Client: The target is an HTH arsR-type domain-containing protein from Gammaproteobacteria: MDSIESAKVLKELGHPERLRVFQELSDVGLEGITVGELRDRLKLNGSTLSNYLSNLVAVNLVVQVREGKSIRCTANYDTFDAAFDYIRRNCGKCPATY

The starting antibody Fv, numbered sequentially along each chain: VH: EVQLVESGGGLVKPGGSLKLSCAASGFTFSDYYMSWVRQTPEKRLEWVAMIGRYQGLTYYPDSVKGRFTISRDNAKNTLYLQMSSLRSEDTAMYYCARTTFDRFFDYWGQGTLVTVSS VL: DIQMTQSPASQSASLGESVTITCLASQTINNYLAWYQQKPGKSPQLLIYAASNLADGVPSRFSGSGSGTKFSFKISSLQAEDFVSYYCQQSYSEHITFGGGTKLEIK

Predicted structure:
Amino acid sequence: MDSIESAKVLKELGHPERLRVFQELSDVGLEGITVGELRDRLKLNGSTLSNYLSNLVAVNLVVQVREGKSIRCTANYDTFDAAFDYIRRNCGKCPATY
Amino acid sequence: EVQLVESGGGLVKPGGSLKLSCAASGFTFSDYYMSWVRQTPEKRLEWVAMIGRYQGLTYYPDSVKGRFTISRDNAKNTLYLQMSSLRSEDTAMYYCARTTFDRFFDYWGQGTLVTVSS
Amino acid sequence: DIQMTQSPASQSASLGESVTITCLASQTINNYLAWYQQKPGKSPQLLIYAASNLADGVPSRFSGSGSGTKFSFKISSLQAEDFVSYYCQQSYSEHITFGGGTKLEIK
């Protein structure tokens, strides 16, 4: 991941409600959660959540899979890792751990 | 006990194709990046592919990019390497390696030998 | 790509002695460096990660140091099983690279 890609990812996470969406998906884990269930947990209206998810999907922070009439969302930990990895490796005071 | 077992190596002619598999056990496979690392007859170690835990993030050196494809099936705890357009310099022992967050290789399989020769 | 220059390529020593192996990176890699041991006919094994941390189960006679571009790996009080091959590896860039290896031989 280069600096341009990393900046786009960080820009989308820099919104408080999109960060909340990503955090909820991260807590659910790799099994994911449907858009309907996510909406109910976050107490968001459908159009607002749809817009946030669209932004997160555009930078590959969220992956969506259709399950009949439902859409299952998962957090893409690889994209998250790669964006923060770029920052850590370009920080002279941020050493490797494991 | 962490175990990684490679298979699918063999003799292939230049320009041919081969698919390697690595069966993983003893750890939560989907929590780890995975890599293929090869050792040439001259005993040089060369990283050849890495895949993230989840969808679509793959990494290759220029020497194999466009010819090799790493993939994984988390439901089967299996890592794959599809090799095509094989060359004599691809002759090596191919190791499956568990990859830590900071990309150290903390567990290795026993390897599977690939020989590319006419 | 980041080139790792490992030296020496070969080293002779006696039991009980100490040896030092060096890796030089072509650019800074901070502490993103590992050391591996490989016994004949076996796969490599991680000895040291993040330049200086011993992997689990690795004897304390093994140590690593350095940051930036110059790294050292030391074996104190050499034992018979230590006369095998050693490799360094950087993980700073997405294009992972290894040093050329050092074969340690008994005098």

Consultant: All structures and outcomes here are computed predictions, and real binding may differ.

Client: Round 1 makes heavy-chain F101P and F104P in CDR-H3. F101 rests against target D81 and R88, F104 against target A96 and Y98. How does the variant stack up on binding?

Consultant: Behind the starting design, by prediction, with no reliable pose. Two prolines probably distort the loop while removing its aromatic packing.

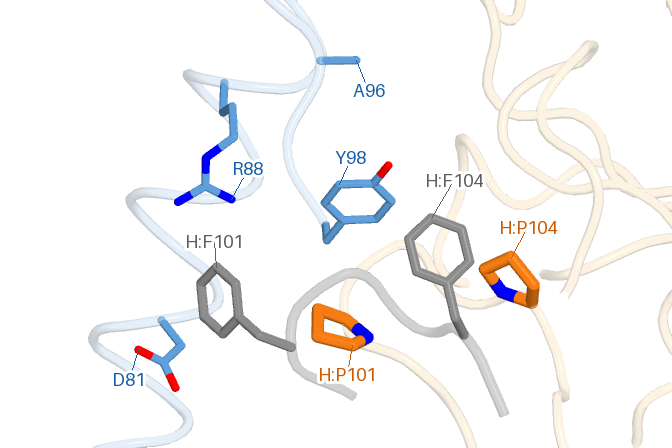
Heavy-chain F101P and F104P with target D81, R88, A96 and Y98; close-ups show old side chains gray, new ones orange and target residues blue. Throughout, dashed lines are the polar contacts of just the one model drawn; only those that persist from model to model count as bonds in the text.

Client: Round 2 combines heavy-chain G52L and F101H with light-chain Y92F. G52 grazes target D78, F101 packs as before, and Y92 packs and hydrogen-bonds with target R89. Weaker or stronger?

Consultant: Stronger in the model, so this becomes the parent. L52 packs against target D78, H101 hydrogen-bonds to target D85 and R88, and F92 keeps only the packing. Heavy-chain Q55 gains hydrogen bonds to target A75, Y77 and D78. A fuller CDR-H2 and a polar ring among charges may both help.

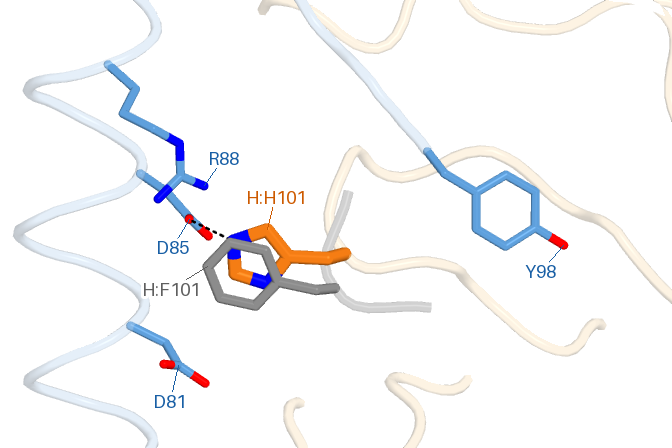
Heavy-chain F101H with target D81, D85, R88 and Y98.

Client: Assume round 3 introduces heavy-chain R53G, L57Y and D106Y. The R53 and L57 backbones hydrogen-bond to target D78, R53 salt-bridges target D81, and D106 hydrogen-bonds to target Y98. Is binding predicted to drop?

Consultant: Yes, sharply, and no dependable pose emerges. Losing both charged side chains could loosen two separate anchors.

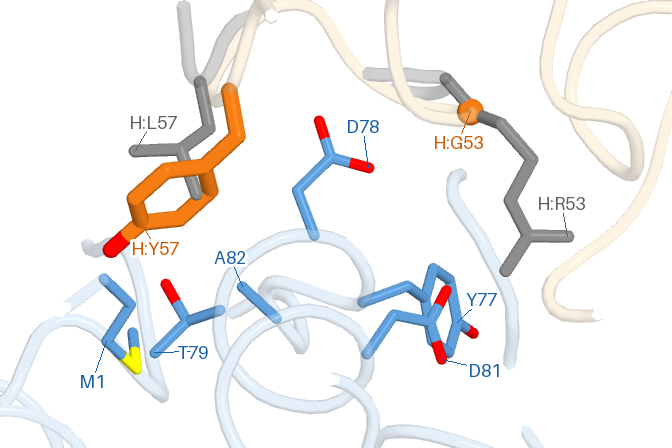
Heavy-chain L57Y and R53G with target Y77, D78, D81 and neighbours.

Client: Round 4 brings heavy-chain Y54H and T100I with light-chain F92D. Y54 lies against target L30 and Y77, T100 hydrogen-bonds to target Y98's backbone, and F92 leans on target R89. How does that look?

Consultant: Very poor: predicted binding deteriorates greatly, and the placement is uncertain. Reduced aromatic packing or the missing threonine hydroxyl might be responsible.

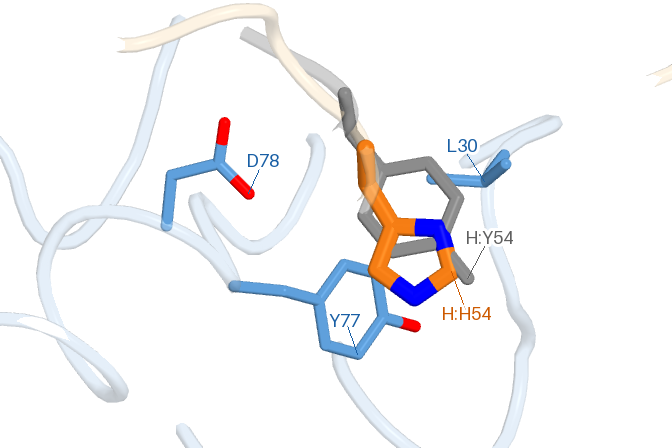
Heavy-chain Y54H with target L30, Y77 and D78.

Client: Round 5 is heavy-chain Y33D, R53E and D106N. Y33 skims target D81 and D85, while R53 and D106 hold target D81 and Y98. Favourable or unfavourable?

Consultant: Strongly unfavourable in the prediction, without a trustworthy pose. Two new carboxylates facing an acidic helix would probably be repelled.

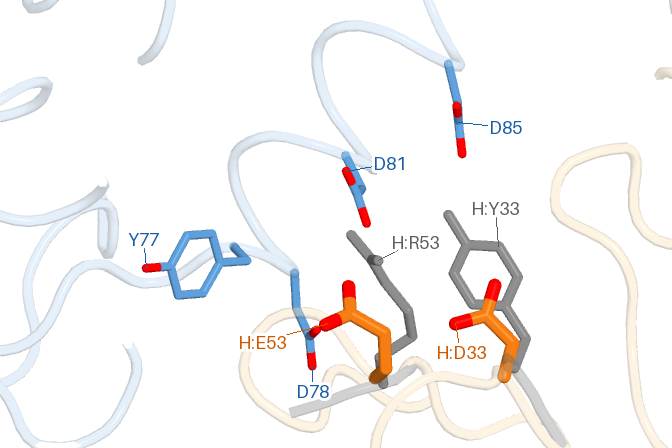
Heavy-chain R53E and Y33D, overlaid on the parent's pose, with target Y77, D78, D81 and D85.

Client: Round 6 changes those same two residues, with heavy-chain R53Q and D106M, and adds light-chain N31I. N31 contacts target P95 and hydrogen-bonds to target A96's backbone. Claim: this binds better than the parent. Agree?

Consultant: Disagree; it is predicted to bind far worse, with no convincing pose. Glutamine cannot form a salt bridge, but R53 and D106 always change together, so their importance cannot be separated.

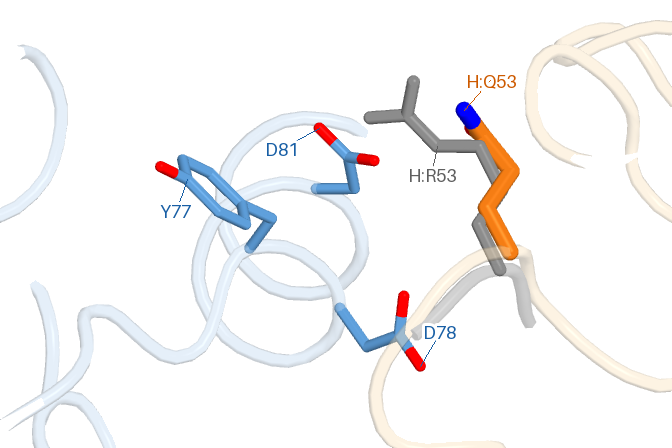
Heavy-chain R53Q with target Y77, D78 and D81.

Client: Round 7 pairs heavy-chain H101N with light-chain N31L. H101 hydrogen-bonds to target D85 and R88, and N31 to target A96. How does it compare with the parent?

Consultant: It falls behind in the model. Both replacements make only glancing contact, and heavy-chain D102 loses its salt bridge to target R89. Asparagine may be too short, and leucine's side chain cannot hydrogen-bond.

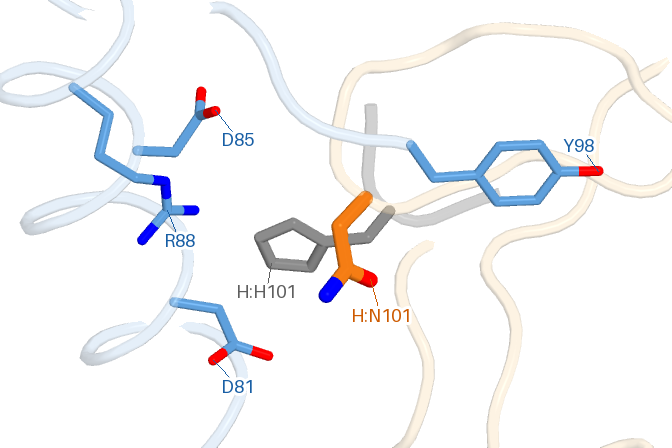
Heavy-chain H101N with target D81, D85, R88 and Y98.

Client: Round 8 tries heavy-chain F104L and light-chain Y32H. F104 covers target A96 and Y98; Y32 covers target R89, P95 and A96. Weaker or stronger?

Consultant: Neither, by prediction, and the parent stays. L104 still meets target Y98, and H32 packs against target R89 and hydrogen-bonds to its backbone. Gains and losses seem to cancel.

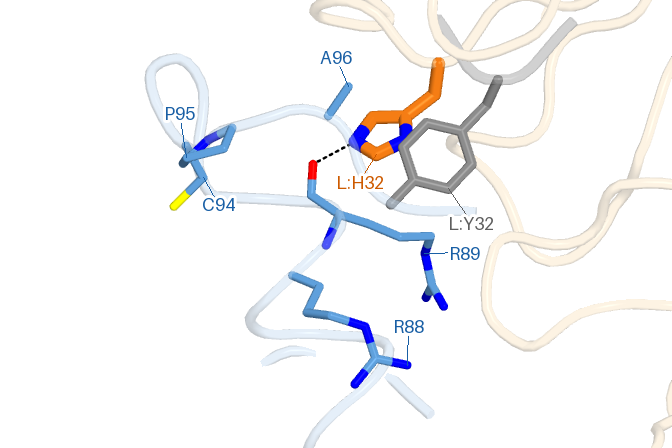
Light-chain Y32H with target R89, P95, A96 and neighbours.

Client: Suppose round 9 makes heavy-chain L52V, G56F and R98Y. L52 packs against target D78, G56's backbone hydrogen-bonds to it, and R98 brushes target Y98. Does predicted binding drop?

Consultant: It does. V52 keeps its packing and heavy-chain Y98 remains marginal, but F56 has no lasting contact, and heavy-chain Q55 loses hydrogen bonds to the target backbone. The turn may need glycine's flexibility.

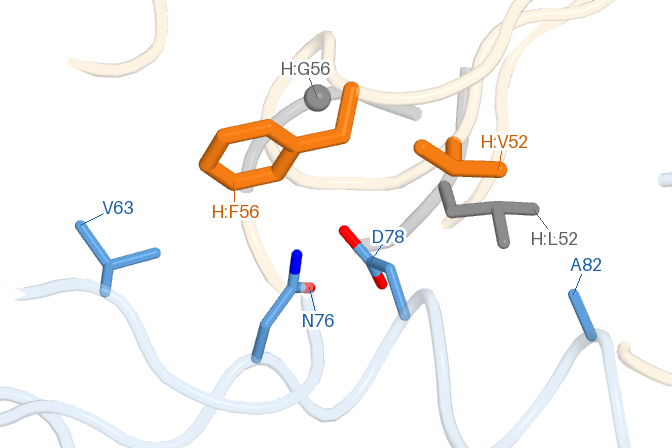
Heavy-chain L52V and G56F with target V63, N76, D78 and A82.

Client: Round 10 is heavy-chain Q55Y and D102E. Q55 hydrogen-bonds to the backbone of target A75, Y77 and D78. D102 salt-bridges target R88 and R89 and hydrogen-bonds to target T97 and Y98. How does binding look?

Consultant: Poor; it is expected to weaken. Y55 reaches target T74, but E102 makes no stable contact, and heavy-chain G56 and L57 release target D78. Even with its charge preserved, position 102 may not accommodate extra length.

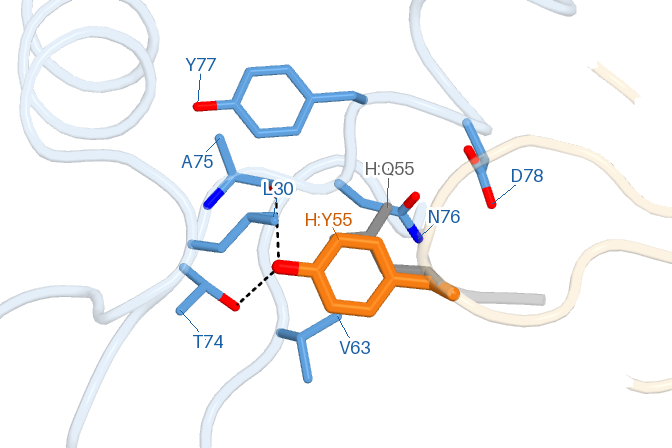
Heavy-chain Q55Y with target T74, A75, Y77, D78 and neighbours.

Client: Round 11 has heavy-chain L52H and H101W with light-chain F92W. L52 touches target D78, H101 bonds to target D85 and R88, and F92 touches target R89. Favourable or unfavourable?

Consultant: Unfavourable, as modelled. All three still pack, and H52 also reaches target A82. However, W101 lacks histidine's hydrogen bonds, and heavy-chain D102 loses its hold on target R88 and Y98. The larger ring may displace CDR-H3.

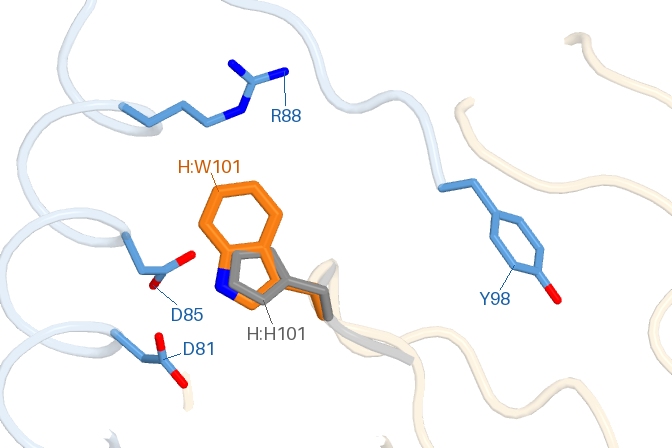
Heavy-chain H101W with target D81, D85, R88 and Y98.

Client: Round 12 makes heavy-chain Y59N and R103G. Y59 grazes target M1 and A82; R103 salt-bridges target D85 but sits against target R89. Claim: this binds better. Agree?

Consultant: Agreed, it is predicted to, and it becomes the parent. Neither new residue makes much contact. Heavy-chain D102 trades its salt bridges for a backbone hydrogen bond to target R89. Relieving repulsion between the arginines plausibly outweighs the losses, though Y59N may contribute.

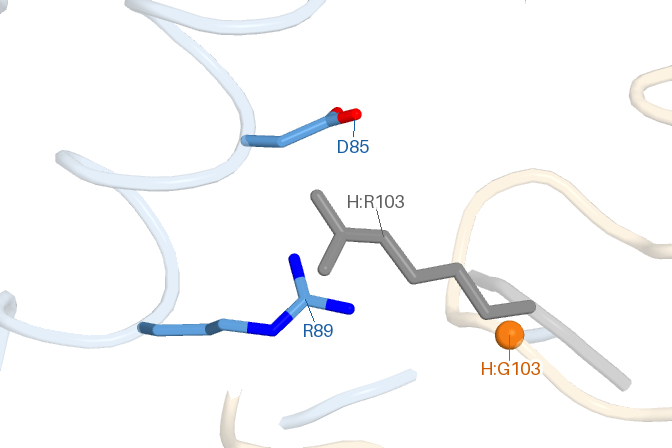
Heavy-chain R103G with target D85 and R89.

Client: Round 13 combines heavy-chain F104Y with light-chain Y32L and N53M. F104 meets target A96 and Y98, Y32 meets target R89 and A96, and N53 skims target T97. Where does it stand?

Consultant: Ahead in the prediction, so all three carry forward. Y104 keeps target Y98, L32 keeps target R89, and M53 takes over target A96. Heavy-chain D102 regains its salt bridge to target R88. The redistributed packing may suit the target's tail better.

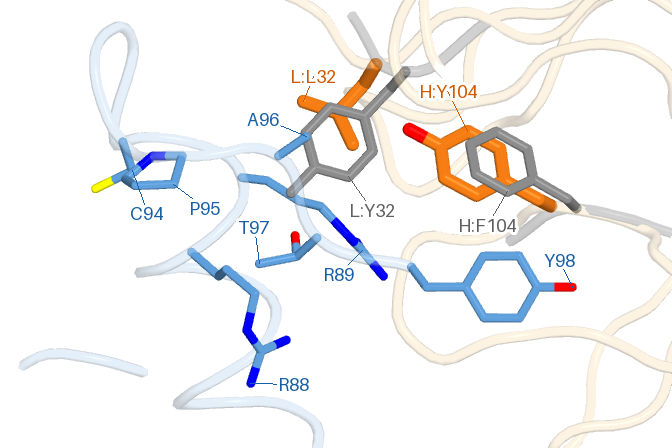
Light-chain Y32L and heavy-chain F104Y with target R88, R89, A96, Y98 and neighbours.

Client: Round 14 pairs heavy-chain Y54I with light-chain E94M. Y54 packs against target L30 and Y77; E94 hydrogen-bonds to target M1's backbone. Weaker or stronger?

Consultant: Much weaker in the model, with no credible pose. Together with round 4, this suggests position 54 needs its large ring, although losing the carboxylate could also matter.

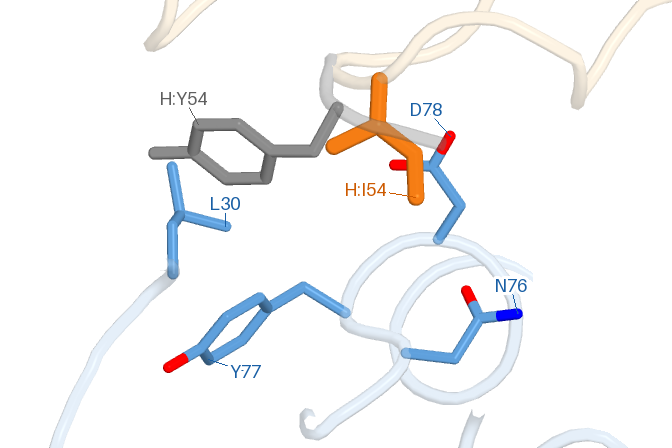
Heavy-chain Y54I, overlaid on the parent's pose, with target L30, N76, Y77 and D78.

Client: Assume round 15 introduces heavy-chain T58A and light-chain E94D. T58 has no persistent target contact, and E94 bonds to target M1. Is binding predicted to drop?

Consultant: No, it is predicted to rise, and both are kept. D94 retains that hydrogen bond and adds a salt bridge to target R89, probably because the shorter acid is better placed. A58 stays off the target, but heavy-chain L52 gains target A82, so an indirect effect is possible.

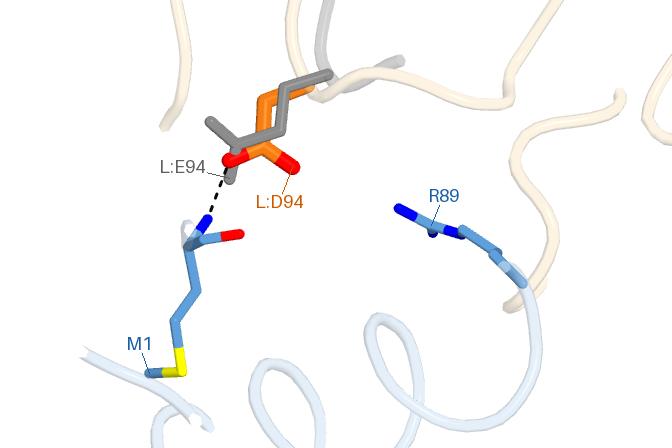
Light-chain E94D with target M1 and R89.

Client: Which design is best overall?

Consultant: The round 15 variant, predicted to bind far better than the start, with a confidently modelled interface: VH: EVQLVESGGGLVKPGGSLKLSCAASGFTFSDYYMSWVRQTPEKRLEWVAMILRYQGLANYPDSVKGRFTISRDNAKNTLYLQMSSLRSEDTAMYYCARTTHDGYFDYWGQGTLVTVSS VL: DIQMTQSPASQSASLGESVTITCLASQTINNLLAWYQQKPGKSPQLLIYAASMLADGVPSRFSGSGSGTKFSFKISSLQAEDFVSYYCQQSFSDHITFGGGTKLEIK

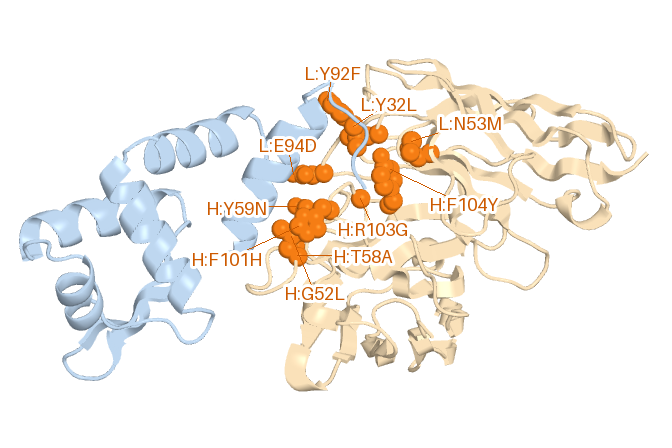
The final complex, target pale blue and binder pale orange, with side chains that differ from the start as orange spheres.

Client: What does this target want from a binder?

Consultant: The predictions favour a CDR-H2 that wraps target D78 in backbone hydrogen bonds, with heavy-chain L52 for packing, positive R53 for target D81, aromatic Y54 for target L30 and Y77, polar Q55 and flexible G56.

For target R88 and R89, they favour short acids at heavy-chain 102 and light-chain 94, with histidine at heavy-chain 101 and glycine at 103. Along the target's tail, they favour heavy-chain Y104 and D106 against target Y98, and light-chain M53 against target A96.

They disfavour prolines in CDR-H3, acids facing target D81 and D85, a positive charge beside target R89, and extra bulk at heavy-chain 56 or 102. Because every round combines mutations, each single-position preference remains an inference.